The target is an FeS cluster biogenesis domain-containing protein from Actinomycetota.

Target sequence: MLTLTPSAVEAVDALLHSPAVPDDAGLRIATAGESQLSVEIVPEPAPGDQVIEDGGARVFVDPEAAPMLDDVQLEARAQGDQIAFGLRPRFGGNGSGG

Starting antibody Fv, numbered sequentially along each chain: VH: QVQLQQSGAELARPGASVKLSCKATGYTFTDYYIQWVKQRPGQGMEWIGAIDPGMGWTRYTQKFKGKATLTADKSSSTAFMQLRSLASEDSAVYYCARSPSWHTLGSFDYWGQGTTLTVSS VL: QAVVTQESALTTSPGETVTLTCRSSTGEDWIGVTYNWVQEKPDHLFTGLIGGTTNRIPGVPARFSGSLIGDKAALTITGAQTEDEAIYFCALHLVLFNVFGGGTKLTVL

Here is the predicted structure of the unmutated complex.
């Protein structure tokens, strides 16, 4: 199951609490092609979406994308006035990561 | 057939405001985002922002926050962009464009014909 | 801030296959980065070609295809035609924003 780094929690929280964003909105991750993921702010989850909440962050994962997101973390970086998201490996339950 | 019909050319003085329109026909207006793009000769194209006409939800590139205001009127199926505090760098052709049926900002399927704005002293 | 780079000009001939490329300053491990392709013909006639990096917009001729090759997006025209002479813009999509490249002038001789 996808987890969020502190940077992702902070970024998603900020995006969802921007002016004019609906209260139930979330960051939705879906397939955009054979090996790509799309990331969009949506007003509500789609039927069958996995819902992940962490602090003020809300992330929806399309069922087709969910297998691609096992054992990874969502991270965020600011690029000027833009926010970009990436995936990084999560060490398993017996790993030495931190 | 999907069509975006933009308002006619505008001539304005520095410091004024203008309101450009984009009338949508041939589809359900509230099911698609309307995006706005600025094109200056030799300067390429700049994405201004987008509006969800159903919810009124808007987004802007930082450069255009405070410069542009996007609105939509559901009853007339028309999107609007107001530009305030006009300066010479606002002289450009402005386009509206539609996002495809999945409500993403990452696509531009149909475009308006453009509205030329000239700001002269 | 993100920068999108395209070839300034390319020349091809009718029947040839030509590939236009688009690179952004985003990292290879970023997600939600997709590329769109838009055609501008004379008198500001804009037409969408590709959305979501690979998805041909309905009504676009099958000779147009989009792909991701390494860190670049690509628009391939298989069997170019004289009416394909145009300016082609790549637009990078990030969650809240789009960023256009400078456009590629395609000449078909």
């Amino acid at each position: 199951m996808l987890t969020l780094t502190p940077s992702a929690v902070e970024a998603v929280d900020a995006l969802l609490h921007s002016p004019a964003v609906p209260d139930d909105a979330g960051l939705r991750i879906a397939t955009a092609g054979e090996s790509q993921l799309s990331v969009e702010i949506v007003p509500e989850p789609a039927p069958g979406d996995q819902v992940i909440e962490d602090g003020g962050a809300r992330v929806f994962v399309d069922p087709e994308a969910a297998p691609m997101l096992d054992d990874v973390q969502l991270e965020a970086r600011a690029q000027g006035d833009q926010i970009a998201f990436g995936l990084r490996p999560r060490f398993g339950g017996n790993g030495s990561g931190g | 057939q999907v069509q975006l019909q933009q308002s006619g050319a505008e001539l304005a003085r520095p410091g004024a405001s203008v309101k450009l329109s984009c009338k949508a026909t041939g589809y359900t207006f509230t099911d698609y985002y309307i995006q706005w793009v600025k094109q200056r000769p030799g300067q390429g194209m700049e994405w201004i922002g987008a509006i969800d006409p159903g919810m009124g939800w808007t987004r802007y590139t930082q450069k255009f926050k405070g410069k542009a205001t996007l609105t939509a009127d559901k009853s007339s199926s028309t999107a609007f962009m107001q530009l305030r505090s006009l300066a010479s760098e606002d002289s450009a052709v402005y386009y509206c464009a539609r996002s495809p049926s999945w409500h993403t900002l990452g696509s531009f399927d149909y475009w308006g014909q453009g509205t030329t704005l000239t700001v002269s002293s | 801030q993100a920068v999108v780079t395209q070839e300034s000009a390319l020349t091809t001939s009718p029947g040839e296959t030509v590939t236009l490329t688009c690179r952004s300053s985003t990292g290879e491990d970023w997600i939600g980065v997709t590329y769109n392709w838009v055609q501008e013909k004379p008198d500001h006639l804009f037409t969408g070609l590709i959305g979501g990096t690979t998805n041909r917009i309905p009504g676009v001729p099958a000779r147009f295809s989009g792909s991701l090759i390494g860190d670049k997006a690509a628009l391939t025209i298989t069997g170019a035609q004289t009416e394909d002479e145009a300016i082609y813009f790549c637009a990078l999509h990030l969650v809240l924003f789009n960023v256009f490249g400078g456009g590629t002038k395609l000449t078909v001789l």

All structures and effects described here are computational predictions rather than experimental measurements.

## Design 1: VH 104

By the model's reckoning, changing T to G at VH position 104 gives as good a binder as the starting design. Both residues only graze target E40 from CDR-H3, so the threonine side chain seems to add little here. VL V33 gains a backbone hydrogen bond to target Q36, but the change is not kept.

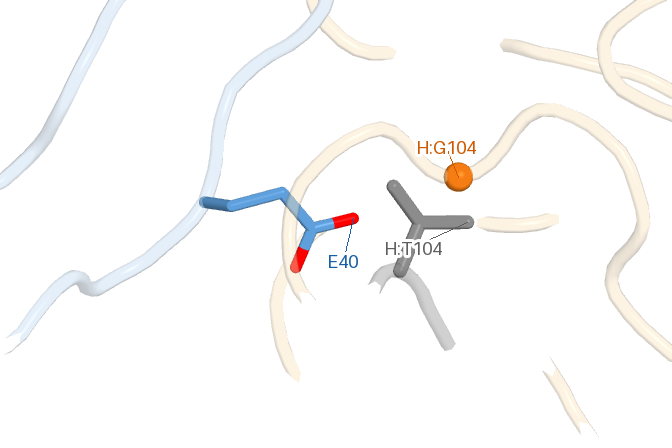
T to G at VH 104 near target E40, with the old binder overlaid on the new pose, the old side chain gray, the new orange and target residues blue. The close-ups each come from a single predicted structure, whose polar contacts are dashed; the text counts only contacts that most of the models share.

## Design 2: VH 55

After M to S at VH position 55, the binder is predicted to bind more tightly. In CDR-H2, methionine packs against target P22, whereas serine lightly touches A20. A small polar residue may suit this target loop better, although the contacts alone do not explain the gain. This becomes the best design so far.

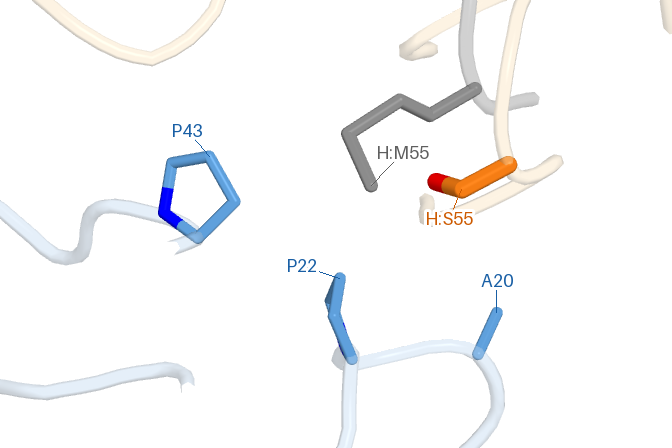
M to S at VH 55, with target A20, P22 and P43.

## Design 3: VH 57

Relative to the best design so far, the variant with W to V at VH position 57 is expected to bind far worse. The CDR-H2 tryptophan covers target A20, V21 and I41, and with valine no reliable bound structure emerges. Valine is presumably too small to span this nonpolar patch, and tryptophan stays.

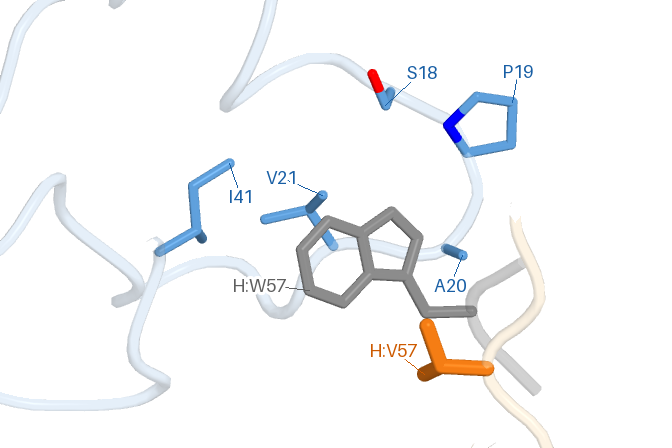
W to V at VH 57, with target S18 to V21 and I41.

## Design 4: VH 105 and VL 31, 32, 99

This design changes L to F at VH 105, I to Q at VL 31, G to V at VL 32 and V to I at VL 99. Modeling suggests that it loses affinity.

VL I31 packs against target L37, V39, F85 and L87 and forms a backbone hydrogen bond with F85, whereas glutamine packs only against A84. The pose shifts, and VL V32 takes over much of the isoleucine's role, replacing the glycine's backbone bond to target L37. VH F105 picks up target A30 and S38, while VL 99 makes no stable contact either way. The salt bridge from VL D29 to target R77 disappears. The rearranged CDR-L1 may fit less well, though no change is isolated, and none is kept.

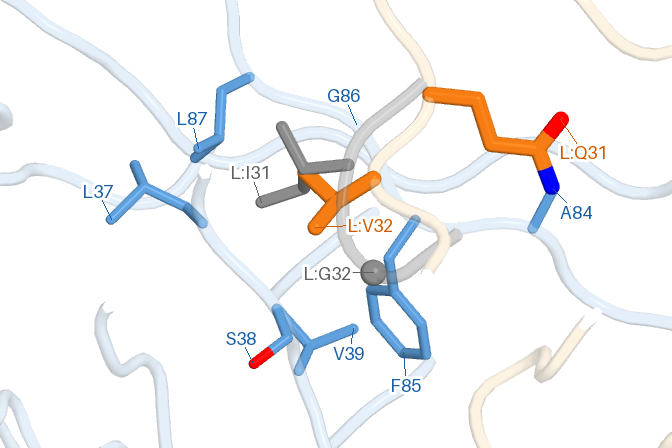
I to Q at VL 31 and G to V at VL 32, with target L37 to V39 and A84 to L87.

## Design 5: VH 103

With H to K at VH position 103, the model predicts a weaker binder. Histidine skims target E40, and lysine skims E40 and A46 without forming a salt bridge. The contacts offer no clear reason for the loss, and histidine is retained.

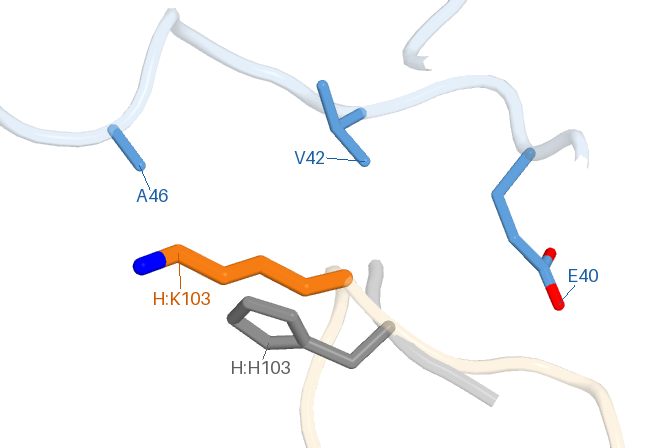
H to K at VH 103, with target E40, V42 and A46.

## Design 6: VH 102 and VL 30, 53, 97

After W to V at VH 102, W to I at VL 30, T to Q at VL 53 and F to S at VL 97, the binder is expected to bind about as before. VH 102 gives up its packing against target V42 and P43, and VL 53 its hydrogen bond to Q36. VL 30 keeps target A84 but loses Q79, while VL 97 trades packing against Q82 for a hydrogen bond. These contacts may be dispensable, or gains may offset losses. The changes are not adopted.

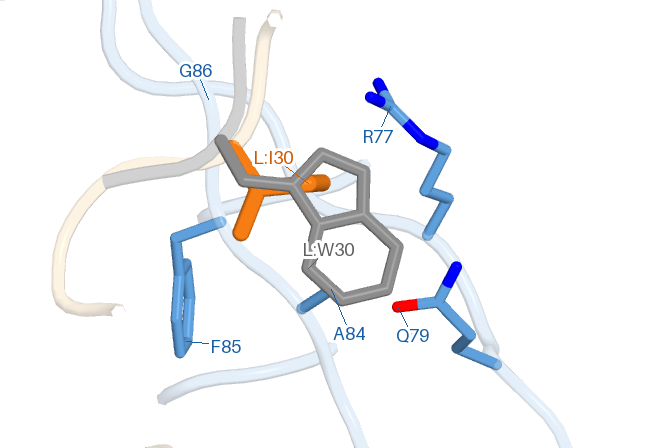
W to I at VL 30, with target R77, Q79 and A84 to G86.

## Design 7: VH 57 and VL 32, 34, 96

Combining W to F at VH 57, G to Q at VL 32, T to L at VL 34 and L to F at VL 96 makes predicted binding far worse. No dependable complex is found. The changes disturb VH W57's patch, VL G32's backbone pairing with target L37, and VL L96's packing against target L15 and I41. Any of these could be responsible, and the set is discarded.

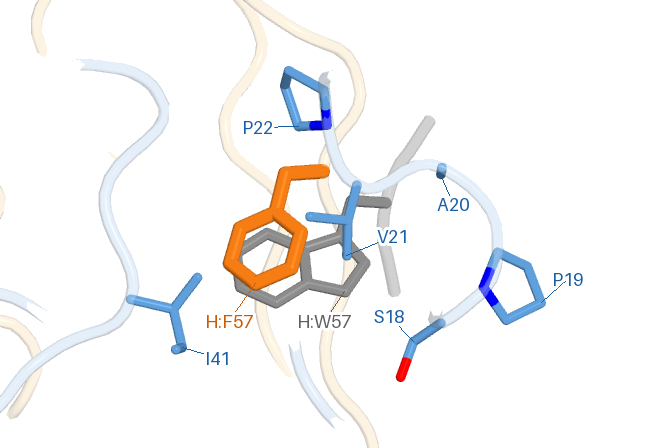
W to F at VH 57, with target S18 to P22 and I41.

## Design 8: VH 104

Modeling suggests that T to R at VH position 104 costs a great deal of affinity. Despite its complementary charge, arginine only brushes target E40, as threonine does. VH W57 loses its packing against target A20, and VL T53 against Q36. Since glycine is tolerated in design 1, the long side chain may be unsettling the wider fit. Threonine stays.

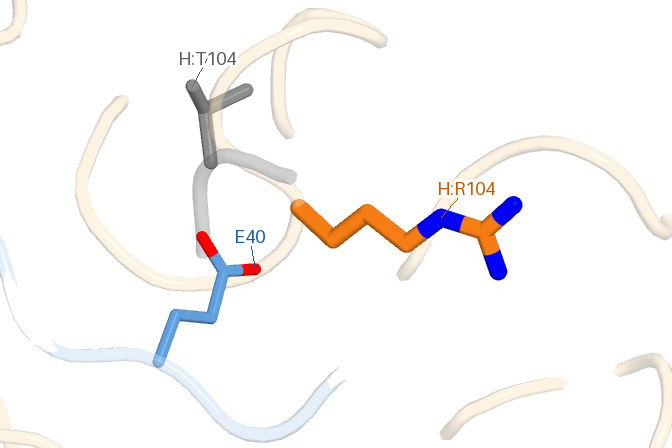
T to R at VH 104, with target E40.

## Design 9: VH 102, 103 and VL 30, 93

The changes are W to G at VH 102, H to K at VH 103, W to V at VL 30 and H to N at VL 93. By the model's reckoning, this is a much weaker binder, with no trustworthy placement on the target. Both tryptophans are also replaced in design 6 without a net penalty, so suspicion falls on the particular replacements, the lysine from design 5, or the loss of VL H93 beside target V39 and E40. None is carried forward.

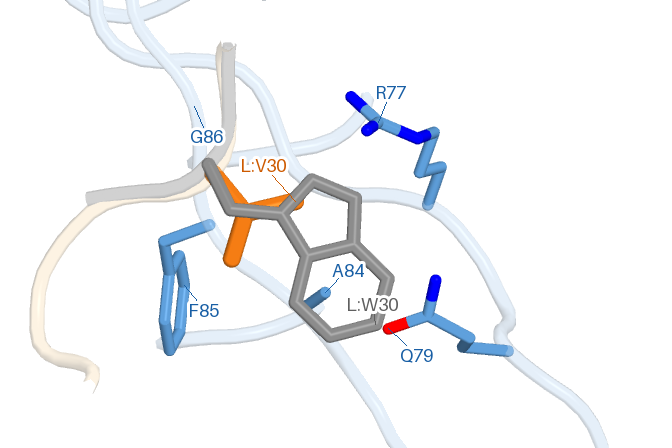
W to V at VL 30, with target R77, Q79 and A84 to G86.

## Design 10: VH 33, 105 and VL 31, 93

After Y to I at VH 33, L to S at VH 105, I to L at VL 31 and H to N at VL 93, the binder is predicted to bind far more loosely. The bound structure is unresolved. Of the original residues, only VL I31 is extensively packed, against target L37, V39, F85 and L87. Leucine's different branching may fit there poorly, but it is not tested alone. The design is dropped.

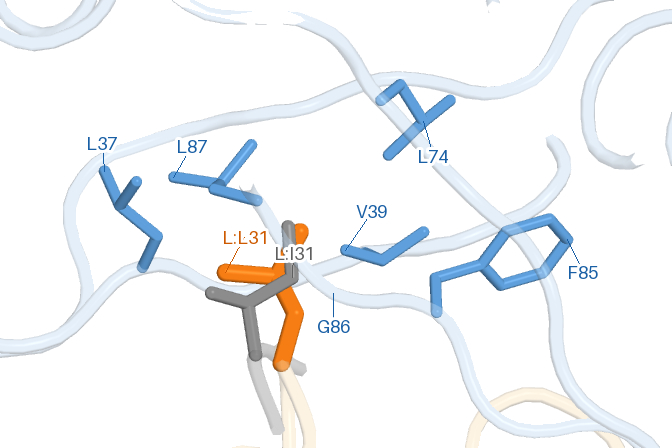
I to L at VL 31, with target L37, V39, L74 and F85 to L87.

## Design 11: VH 105

Relative to the best design so far, L to K at VH position 105 improves predicted binding. Leucine lies at the fringe of target E40, whereas lysine lightly touches T31 and A32. VH Q62 gains a backbone hydrogen bond to target D81, while the VL D29 salt bridge to R77 and the VL T53 contacts with Q36 vanish. Lysine may suit a partly exposed position, but these mixed contacts do not account for the improvement. This is now the best design so far.

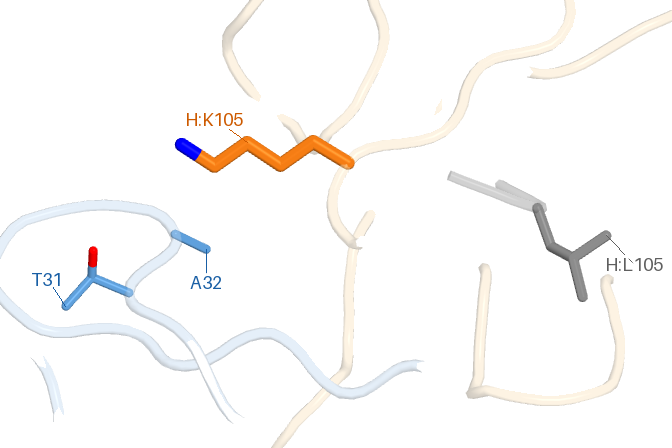
L to K at VH 105 near target T31 and A32, with the old binder overlaid on the new pose.

## Design 12: VH 104

Modeling suggests that T to G at VH position 104, made on this new background, lowers affinity. Threonine now packs against target E40, which may explain why removing it matters more than in design 1. Glycine forms a backbone hydrogen bond to E40, and VL D29 regains target R77, but these apparently do not compensate. Threonine is kept.

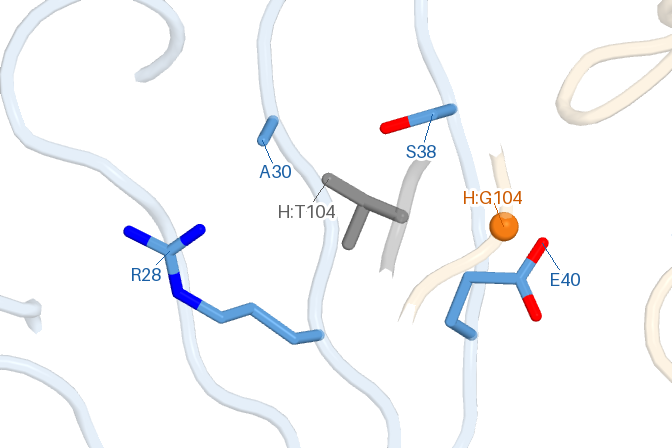
T to G at VH 104, with target R28, A30, S38 and E40.

## Design 13: VH 33, 104 and VL 31, 97

With Y to N at VH 33, T to L at VH 104, I to L at VL 31 and F to N at VL 97, the model predicts a much weaker binder. It finds no convincing complex. Like design 10, this replaces both VL I31 and VH Y33, which borders target E40 and I41, so their effects cannot be separated. A larger residue at VH 104 may also contribute. The changes are rejected.

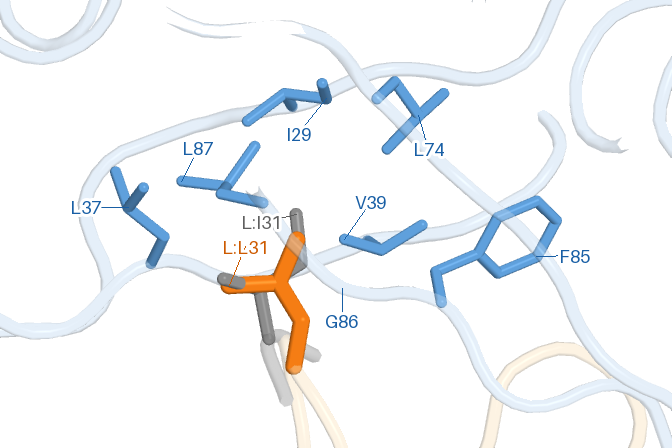
I to L at VL 31, with target I29, L37, V39, L74 and F85 to L87.

## Design 14: VL 30, 34, 95, 97

After W to Q at VL 30, T to L at VL 34, V to L at VL 95 and F to Q at VL 97, the binder is expected to bind more tightly. The glutamines preserve the aromatics' contacts with target A84 and Q82. VL L34 packs against target Q36 and S38, where threonine had no lasting contact. VL L95 keeps target F85 and exchanges V39 for L27 and E40.

Salt bridges form from VH K65 to target D81 and from VL D29 to R77, and VL T53 again hydrogen bonds to Q36. The leucines' longer reach plausibly helps, though credit belongs to the set. All four changes enter the best design so far.

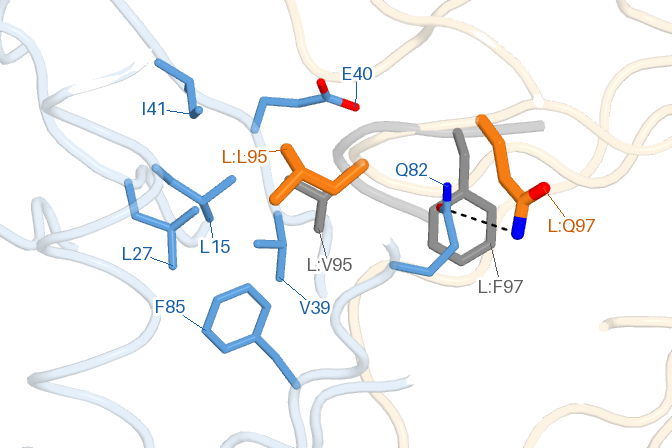
V to L at VL 95 and F to Q at VL 97, with target L15, L27, V39 to I41, Q82 and F85.

## Design 15: VH 55, 102 and VL 34, 52

Relative to the best design so far, the variant with S to V at VH 55, W to F at VH 102, L to F at VL 34 and G to N at VL 52 is predicted to bind far worse. VH S55 by now hydrogen bonds to the backbone of target A20, which valine's side chain cannot do, although VH W57 picks up such a bond. VH 102 shrinks from covering target P22, I41, V42 and P43 to V42 alone. VL F34 adds target A32 and L37, and VL N52 grazes A32 and Q36, but VL T53 and T54 lose packing, and the salt bridge to target D81 breaks. Crowding in VL and thinner coverage by VH could both contribute. Nothing is kept.

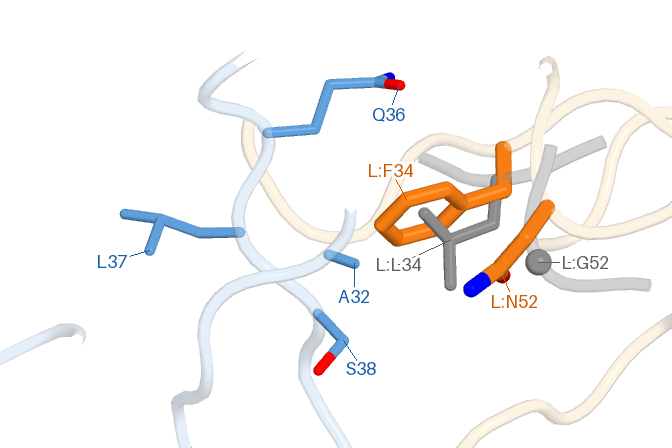
L to F at VL 34 and G to N at VL 52, with target A32 and Q36 to S38.

## What the predictions favor

Design 14 is the best overall, combining its four VL changes with VH S55 and K105. It is predicted to bind far better than the starting design, with a confidently modeled interface.

Final sequence: VH: QVQLQQSGAELARPGASVKLSCKATGYTFTDYYIQWVKQRPGQGMEWIGAIDPGSGWTRYTQKFKGKATLTADKSSSTAFMQLRSLASEDSAVYYCARSPSWHTKGSFDYWGQGTTLTVSS VL: QAVVTQESALTTSPGETVTLTCRSSTGEDQIGVLYNWVQEKPDHLFTGLIGGTTNRIPGVPARFSGSLIGDKAALTITGAQTEDEAIYFCALHLLLQNVFGGGTKLTVL

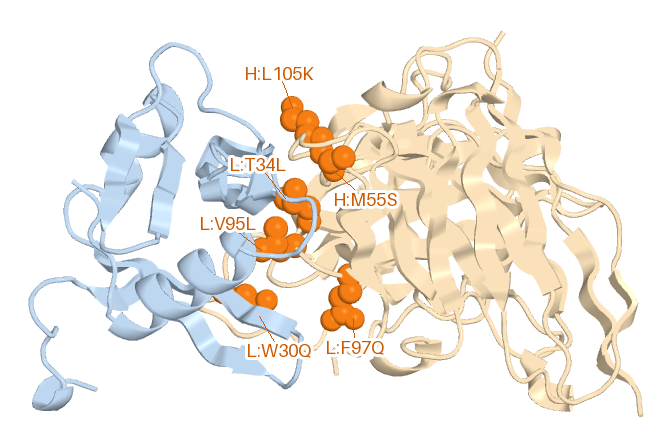
The final complex, with the target pale blue, the binder pale orange and side chains that differ from the start as orange spheres.

The predictions favor a large aromatic at VH 57, where tryptophan covers target A20, V21 and I41, beside a small polar serine at VH 55. VH W102 extends that coverage, though it is replaceable in one earlier combination. VH 104 suits a compact threonine against target E40, and VH 105 favors lysine over leucine.

In VL, they favor keeping I31 against target L37, V39, F85 and L87, with D29, I31 and G32 pairing backbone to backbone with the target. Leucines at VL 34, 95 and 96 supply further packing, and VL H93 hydrogen bonds to target E40, while VL 30 and 97 need not be aromatic. Most of this VL evidence comes from combined changes.

The clearest things to avoid are valine at VH 57, and lysine at VH 103 or arginine at VH 104, neither of which pairs with nearby target E40. Every design that replaces VL I31 or G32 also fares worse. Extra contacts or a restored salt bridge do not by themselves ensure better predicted binding.